User: The target is the bacterial CRISPR-associated endoribonuclease Cas2.

Its sequence: MIYIVTYDIRFDKTNDSRAQKRLREVSRVLQDFGLRRQRSVFECILEADRLELLKKRILRVIDRKRDSIRIYPLCEKCLKKTIVQGIGEIITIQEYEIV

The starting minibinder: SIFEEVRALLEEAERAYEKIRKMEPKRAARYGRELLKTVYAIIQKLMVEAGGNKGKEYYALMARLIDLKAKVRPIIEAAQ

Co-folded model of the target and the binder:
């Protein structure tokens, strides 16, 4: 099953180090399950057990009172019809994501 | 085809992973970093060269590549 995962991490101030940590940790979790398509958007290909694991790991790193996560299930045919304007494919490259 | 090319590259990368996971930690991490670079290069090749042909076979290969990516990262991190 294909899922689009979006997240919105709430910053309470310009130099919110706790929110920046949550942002990095959400991204870190999602990199095990999918490919980044935009700054806060991942495309994940998951079966039900992997989706449940993803949901659990996300809940451990977000602030449920400040942050928002959305997981949209999509079919292949629907995803093929994606319209991209501006910069095209965001390619997940090693140099960008090497730990 | 692009899918046959990617499958061959993926199988080679999966074999490399099996060898790397048996190495002592520092060596495994060094080879793991190179393998991770290779995995991302294969992902990019698949994304670009599949063009509009992004159906079942595309997503099956992509899922295997993402799984391999997730397996290699702990090897690299364990030596940090």
């Amino acid at each position: 099953m294909i899922y689009i995962v979006t997240y919105d991490i709430r910053f309470d101030k310009t130099n919110d180090s706790r929110a920046q940590k949550r942002l990095r940790e959400v991204s870190r979790v999602l990199q095990d399950f999918g490919l980044r398509r935009q700054r806060s958007v991942f495309e994940c290909i998951l079966e039900a057990d992997r989706l449940e694991l993803l949901k659990k790991r996300i809940l451990r790193v977000i602030d449920r009172k400040r942050d928002s996560i959305r997981i949209y299930p999509l079919c292949e045919k629907c995803l093929k019809k994606t319209i991209v304007q501006g910069i095209g494919e965001i390619i997940t490259i090693q140099e960008y994501e090497i730990v | 085809s692009i899918f046959e090319e990617v499958r061959a590259l993926l199988e080679e990368a999966e074999r490399a992973y099996e060898k790397i996971r048996k190495m002592e930690p520092k060596r495994a991490a060094r080879y793991g970093r190179e393998l991770l670079k290779t995995v991302y290069a294969i992902i990019q090749k698949l994304m670009v060269e599949a063009g509009g042909n992004k159906g079942k076979e595309y997503y099956a290969l992509m899922a295997r590549l993402i799984d391999l990516k997730a397996k290699v990262r702990p090897i690299i991190e364990a030596a940090q």

Every structure and binding judgment here comes from computation rather than experiment.

The first variant combines Lys37Gln and Tyr40Val in binder helix 2 with Lys54Arg in a loop. Lys37 has no steady partner, Tyr40 hydrogen-bonds to and rests against target Glu97, and Lys54 forms a salt bridge with target Glu89. How is the thermodynamic favourability of binding affected?

Advisor: It is predicted to go down, so the starting design remains the baseline. No reliable pose emerges. Losing the tyrosine's ring and hydroxyl may matter, but no mutation is isolated.

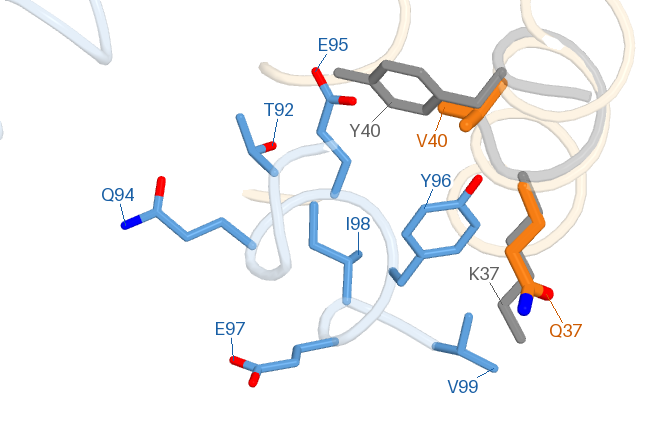
Tyr40Val and Lys37Gln near target Glu95, Tyr96 and Glu97, with old side chains gray, new ones orange and target residues blue. The close-ups each come from a single predicted structure, whose polar contacts are dashed; some don't hold up in repeat predictions, and the text doesn't count them.

User: Ala70, in helix 3, sits against target Asp32. What does Ala70Arg do to affinity?

Advisor: Nothing meaningful; predicted affinity holds steady and the baseline stays. Arginine still touches target Asp32 but approaches target Arg50, so repulsion may offset new packing elsewhere, on target Tyr96 and Glu89.

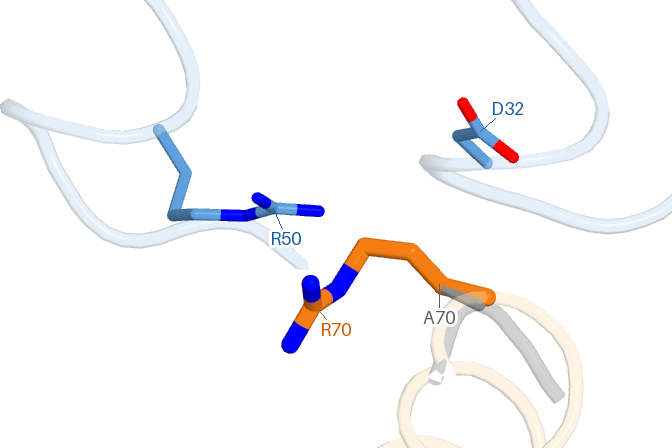
Ala70Arg beside target Asp32 and Arg50.

User: In helix 3, Tyr59 contacts target Ile2, Ile45, Glu76 and Leu79, while Ile66 covers target Phe33, Gly34 and Leu35. Is a variant with Tyr59Leu, Ile66Gln and, at the unengaged lysine, Lys37Gln a poorer binder than the baseline?

Advisor: Yes, it is predicted to be far poorer, with no dependable pose. Shrinking one hydrophobic anchor and making another polar probably undermines the packing, though their effects cannot be separated.

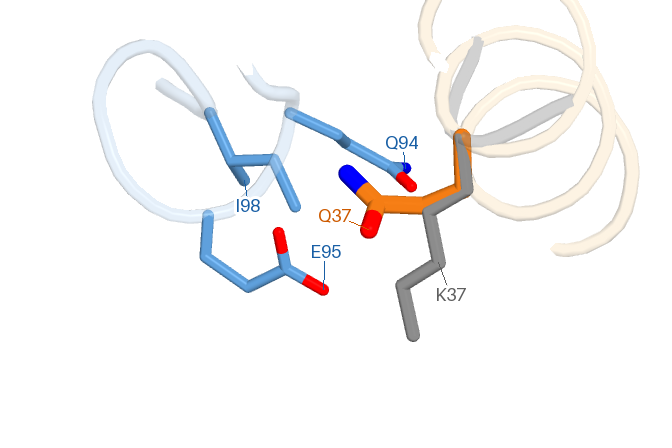
Lys37Gln laid onto the earlier design's pose, near target Gln94, Glu95 and Ile98.

User: Met47, in helix 2, grazes target Leu35, Arg37, Glu89 and Ile90. In helix 3, Ala63 touches target Ile45 and Ala70 target Asp32. Would the binder bind better or worse after Met47Asp, Ala63Lys and Ala70Arg?

Advisor: Better, by prediction, and this becomes the baseline. Asp47 forms a salt bridge with target Arg37, while Lys63 and Arg70 keep the alanines' partners, Arg70 again nearing target Arg50. Binder Lys69 gains a hydrogen bond to target Gln31, and Lys56 loses its backbone bond to target Glu76. The new charge pair is a plausible cause, although it is not tested alone.

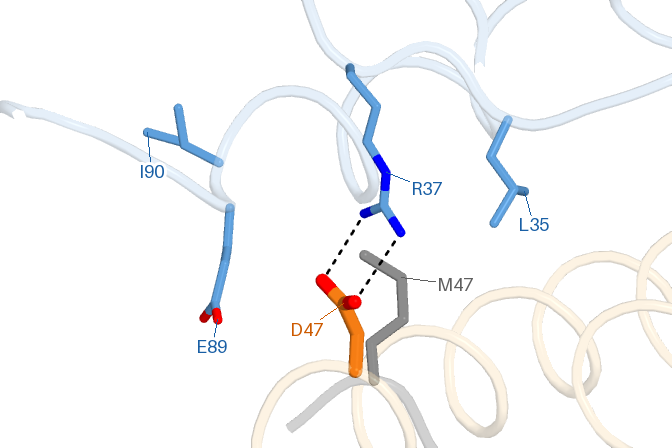
Met47Asp among target Leu35, Arg37, Glu89 and Ile90.

User: Lys54 now only brushes target Lys80. Lys69, in helix 3, hydrogen-bonds to the backbone of target Gln31 and Gly34, and to the Gln31 side chain. Following Lys54Leu and Lys69Arg, how does binding compare with the baseline?

Advisor: It is predicted to be worse, so the pair is dropped. Leu54 skims target Leu79 and Lys80. Arg69 keeps only the backbone bonds, and binder Arg73 stops leaning on target Gln31. That looser hold may contribute, as may the loop's lost charge.

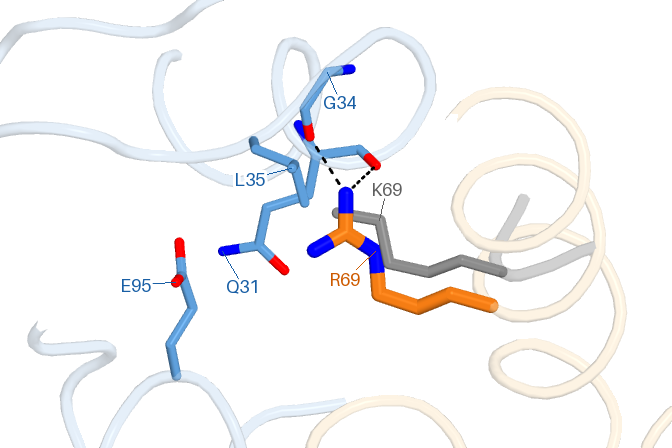
Lys69Arg near target Gln31, Gly34 and Leu35.

User: Lys56, in helix 3, just reaches target Glu76. How does Lys56Arg affect the favourability of binding?

Advisor: It is essentially unaffected in the model, and lysine stays. Arginine offers the same charge and the same marginal contact, which probably explains the tie.

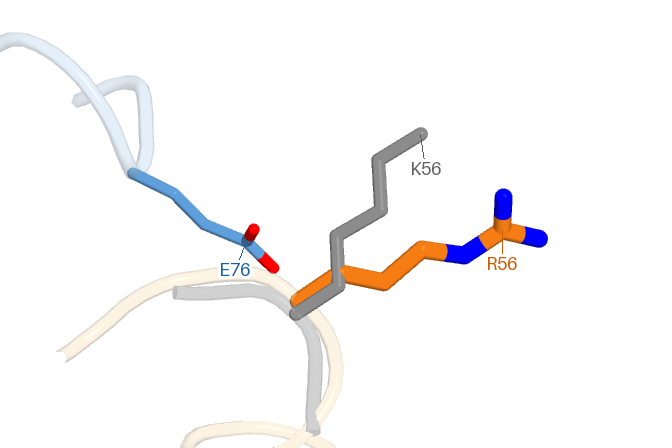
Lys56Arg beside target Glu76.

User: Val48, in helix 2, lightly touches target Glu89. What does Val48Lys do to affinity?

Advisor: Computed affinity holds steady, and valine stays. The lysine finds no lasting partner: an opposite charge nearby does not guarantee a salt bridge.

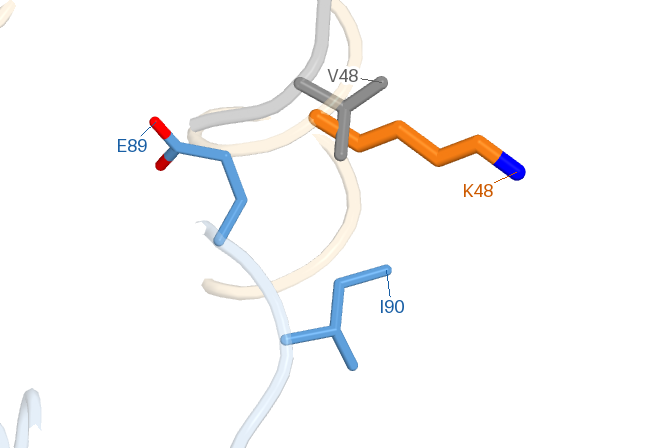
Val48Lys near target Glu89 and Ile90.

User: Loop residue Gly55 grazes target Glu76. Arg73, in helix 3, forms a salt bridge with target Asp32, rests on Gln31 and lies near Arg28. Is the variant with Gly55Lys and Arg73Glu a poorer binder than the baseline?

Advisor: Yes, far poorer in the prediction, and its placement is uncertain. Glutamate would likely turn attraction to target Asp32 into repulsion, while replacing a flexible glycine could also strain the loop.

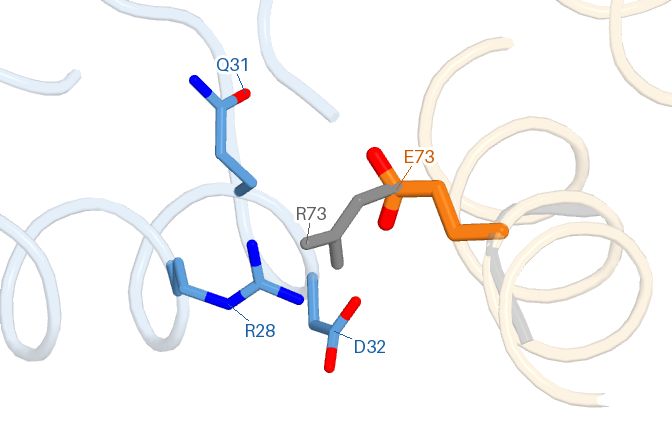
Arg73Glu laid onto the earlier design's pose, near target Arg28, Gln31 and Asp32.

User: Lys69 still bonds to target Gln31 and Gly34, and Glu77, in helix 3, has a salt bridge with target Arg28. Would binding be better or worse after Lys69Arg and Glu77Arg?

Advisor: Better, as modelled, and both enter the baseline. Arg69 again keeps just the backbone bonds. Despite approaching the like charge of target Arg28, Arg77 packs against the target's terminal Val99 and hydrogen-bonds to its backbone. Binder Arg73 does likewise, leaving target Gln31, and binder Ile76 also meets that valine. Holding the target's tail may outweigh the lost salt bridge, though neither mutation is tested alone.

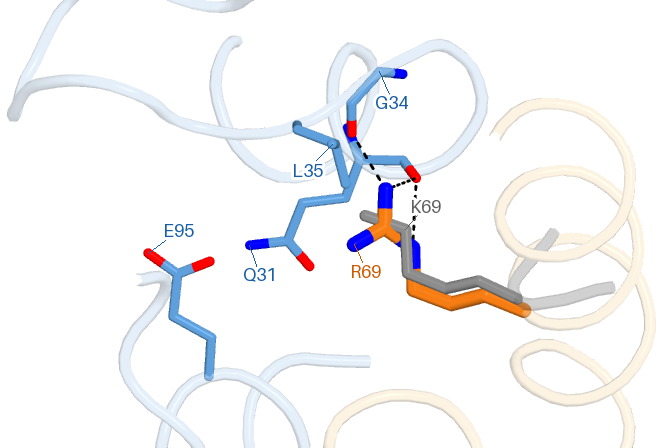
Lys69Arg with target Gln31, Gly34, Leu35 and Glu95.

User: Pro74, in helix 3, has no steady target contact. Following Pro74Lys, how does the binder compare with the baseline?

Advisor: It is predicted to bind better and becomes the new baseline. Lys74 has no partner either, but binder Arg77 gains a salt bridge with target Asp32, Arg73 returns to target Gln31, and Val48 settles against target Glu89. Proline disrupts helical hydrogen bonding, so removing it plausibly positions the neighbouring arginines better.

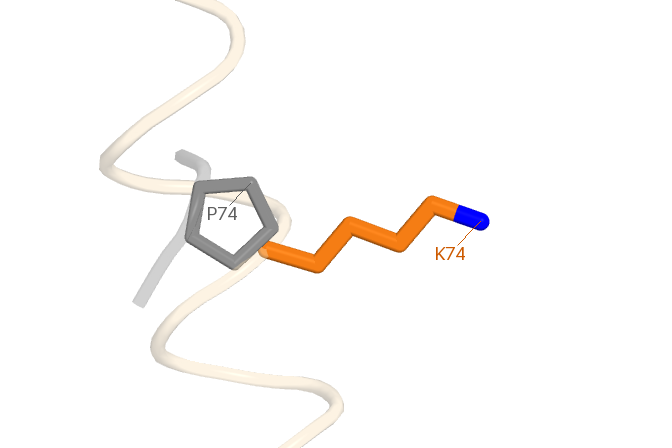
Pro74Lys, with no target residue close enough to draw.

User: Leu36, in helix 2, rests on target Tyr96, Lys54 now lies near target Arg37, and Ile76 touches target Val99. How do Leu36Tyr, Lys54Ser and Ile76Gln affect the favourability of binding?

Advisor: It goes down in the prediction, so none is kept. Tyr36 only grazes target Gln31 and Ser54 target Lys80, while Gln76 retains its partner. Hydrogen bonds from binder Tyr40 to target Gln31 and binder Tyr58 to target Arg37 disappear, as does Val48's packing. Losing leucine's fit against target Tyr96 is one possible cause.

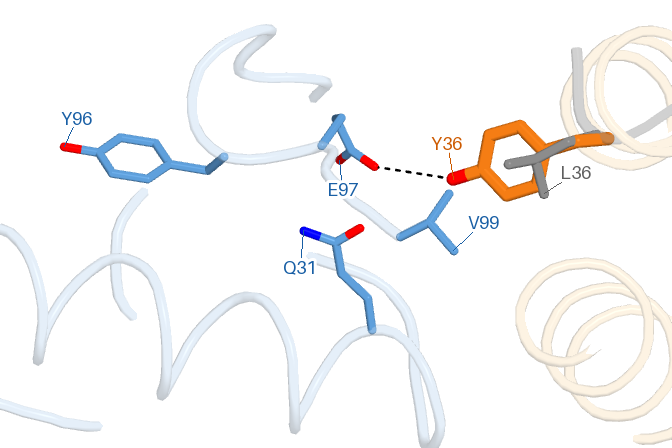
Leu36Tyr near target Gln31, Tyr96, Glu97 and Val99.

User: In helix 2, Arg27 has no steady partner, and Lys37 now lies against target Tyr96. What do Arg27Thr and Lys37Asp do to affinity?

Advisor: Nothing meaningful is predicted, and the baseline stands. Neither new residue engages the target, and binder Tyr40 leaves target Glu95, suggesting that these peripheral contacts are dispensable.

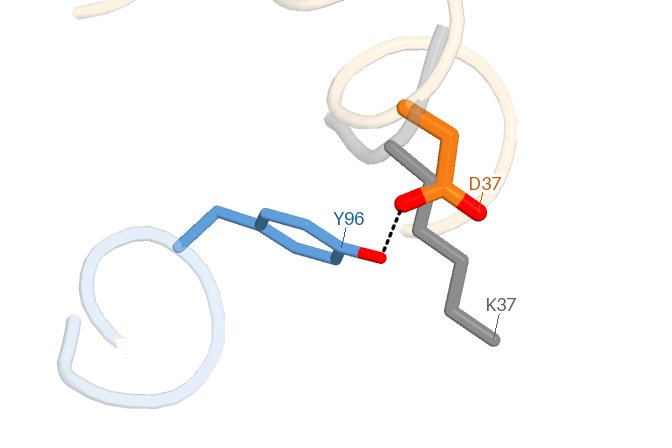
Lys37Asp beside target Tyr96.

User: Arg69 hydrogen-bonds to the backbone of target Gln31 and Gly34. Is the Arg69Leu variant a poorer binder than the baseline?

Advisor: Yes, it is modelled as poorer, so arginine stays. Leucine's side chain cannot donate hydrogen bonds and only brushes target Leu35. Binder Tyr40 and Arg73 also lose bonds to target Gln31 and Arg28, respectively. New contacts with target Ile90 and Thr92 apparently cannot compensate.

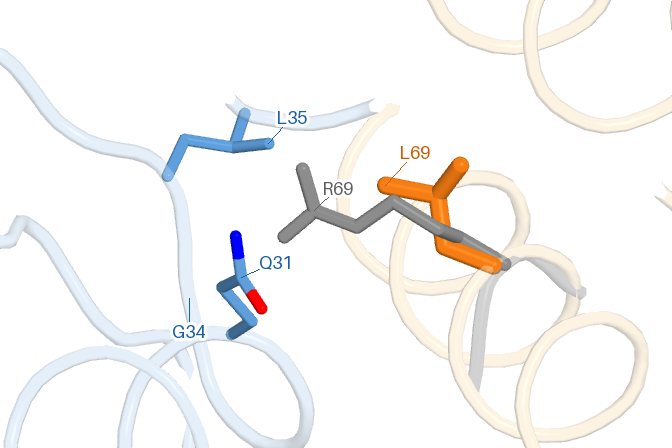
Arg69Leu near target Gln31, Gly34 and Leu35.

User: Arg70 lies against target Asp32 and the like-charged Arg50. Would binding be better or worse after Arg70Ala?

Advisor: Neither; it is expected to be similar, and Arg70 stays. Alanine still touches target Asp32, though binder Val48 leaves target Glu89. As with the forward mutation, arginine seems to add little.

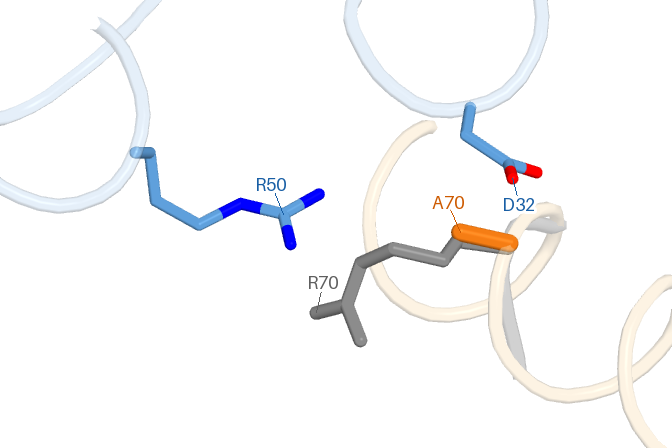
Arg70Ala beside target Asp32 and Arg50.

User: Ile43, in helix 2, contacts target Leu35, and Tyr59 covers the patch around target Ile45. Arg73 engages target Arg28, Gln31, Asp32 and Val99. Following Ile43Leu, Tyr59Lys and Arg73Val, how does binding compare with the baseline?

Advisor: It is predicted to be far worse, with no trustworthy pose. Putting charge on a largely hydrophobic patch and removing arginine's polar bonds could each be costly.

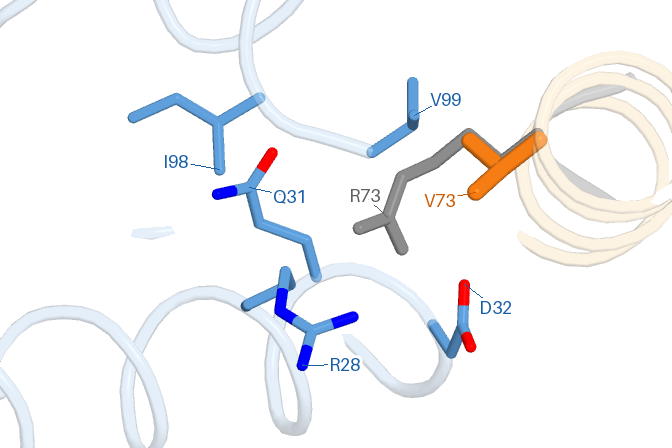
Arg73Val laid onto the earlier design's pose, near target Arg28, Gln31, Asp32 and Val99.

User: Returning to Arg70, against target Asp32 and Arg50, how does Arg70Ile affect the favourability of binding?

Advisor: It goes down in the model, and the baseline stays. Ile70 still touches target Asp32, but binder Ile43, Tyr59 and Lys63 lose contact with target Leu35, Ile2 and Ile45, respectively. Since alanine is tolerated, lost charge is an unlikely cause; branching close to the backbone may shift how the helix sits.

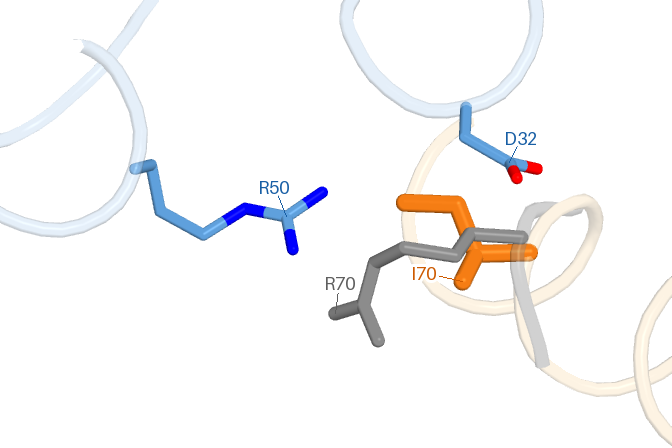
Arg70Ile beside target Asp32 and Arg50.

User: Ile66 covers target Phe33, Gly34 and Leu35, one turn from Arg70 on target Asp32 and Arg50. What do Ile66Arg and Arg70Gln do to affinity?

Advisor: They lower predicted affinity sharply, leaving no clear binding arrangement. A long, charged residue probably fits poorly on isoleucine's hydrophobic site, though Gln70 may contribute.

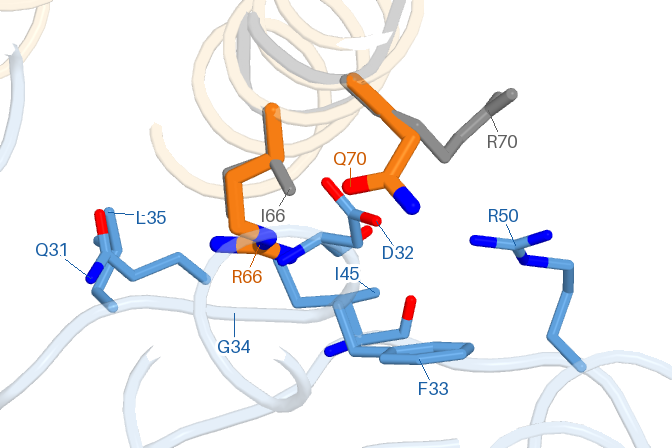
Ile66Arg and Arg70Gln laid onto the earlier design's pose, near target Asp32, Phe33, Gly34, Leu35 and Arg50.

User: Binder Arg33, in helix 2, skims target Tyr96, Glu97 and Val99. Is the Arg33Tyr variant a poorer binder than the baseline?

Advisor: No, it is predicted to be equivalent, and it is not adopted. Tyrosine skims the same residues, probably too lightly to matter. Binder Lys54 moves away from target Arg37 without evident benefit.

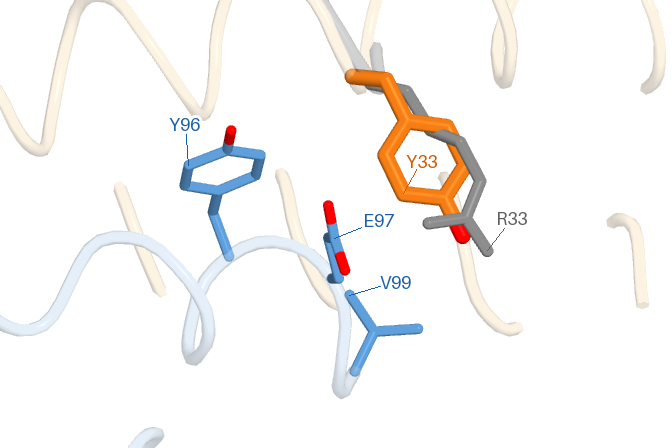
Arg33Tyr near target Tyr96, Glu97 and Val99.

User: In helix 3, Met62 touches target Leu35, Ile66 covers target Phe33 through Leu35, and Arg73 bonds to target Arg28, Asp32 and Val99. Would binding be better or worse after Met62Arg, Ile66Leu and Arg73Met?

Advisor: Much worse, by prediction, and no pose is convincing. Added charge beside target Leu35, altered packing and a lost salt bridge are all possible causes.

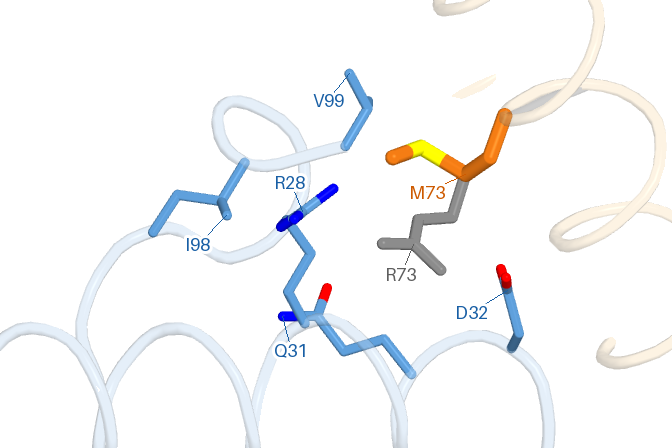
Arg73Met laid onto the earlier design's pose, near target Arg28, Gln31, Asp32 and Val99.

User: Which design comes out best?

Advisor: The one carrying Met47Asp, Ala63Lys, Lys69Arg, Ala70Arg, Pro74Lys and Glu77Arg. Its interface is confidently modelled, and it is predicted to bind far better than the start.

Its sequence: SIFEEVRALLEEAERAYEKIRKMEPKRAARYGRELLKTVYAIIQKLDVEAGGNKGKEYYALMKRLIDLRRKVRKIIRAAQ

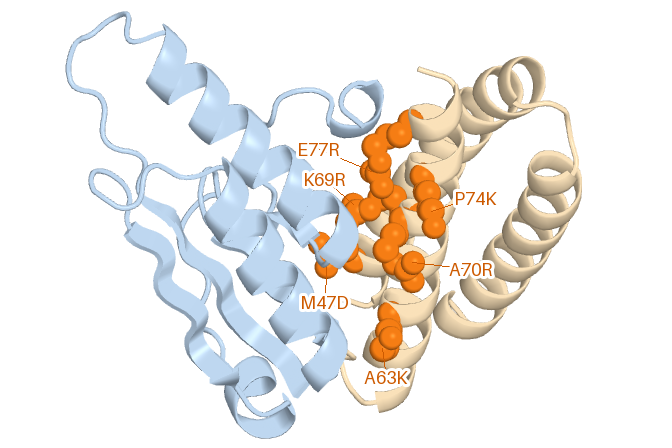
The final complex, with the target pale blue, the binder pale orange and side chains that differ from the start as orange spheres.

User: What does this target want from a binder?

Advisor: The predictions favor a hydrophobic centre, with binder Ile43, Met62 and Ile66 around target Leu35, and Tyr59 on target Ile2, Ile45 and Leu79. Around it, they favor a hydrogen-bond donor at binder position 69 for the backbone of target Gln31 and Gly34, arginines at 73 and 77 for target Asp32 and Val99, and an acid at 47 facing target Arg37. Much of this rests on combined mutations, so individual contributions remain uncertain.

Single mutations argue against leucine at binder position 69, isoleucine at 70 and proline at 74. Combined ones suggest avoiding charged or strongly polar replacements in the hydrophobic centre, shrinking Tyr59, or removing the positive charge at 73. The substitutions tried at the peripheral positions 27, 33, 48 and 56 make little predicted difference.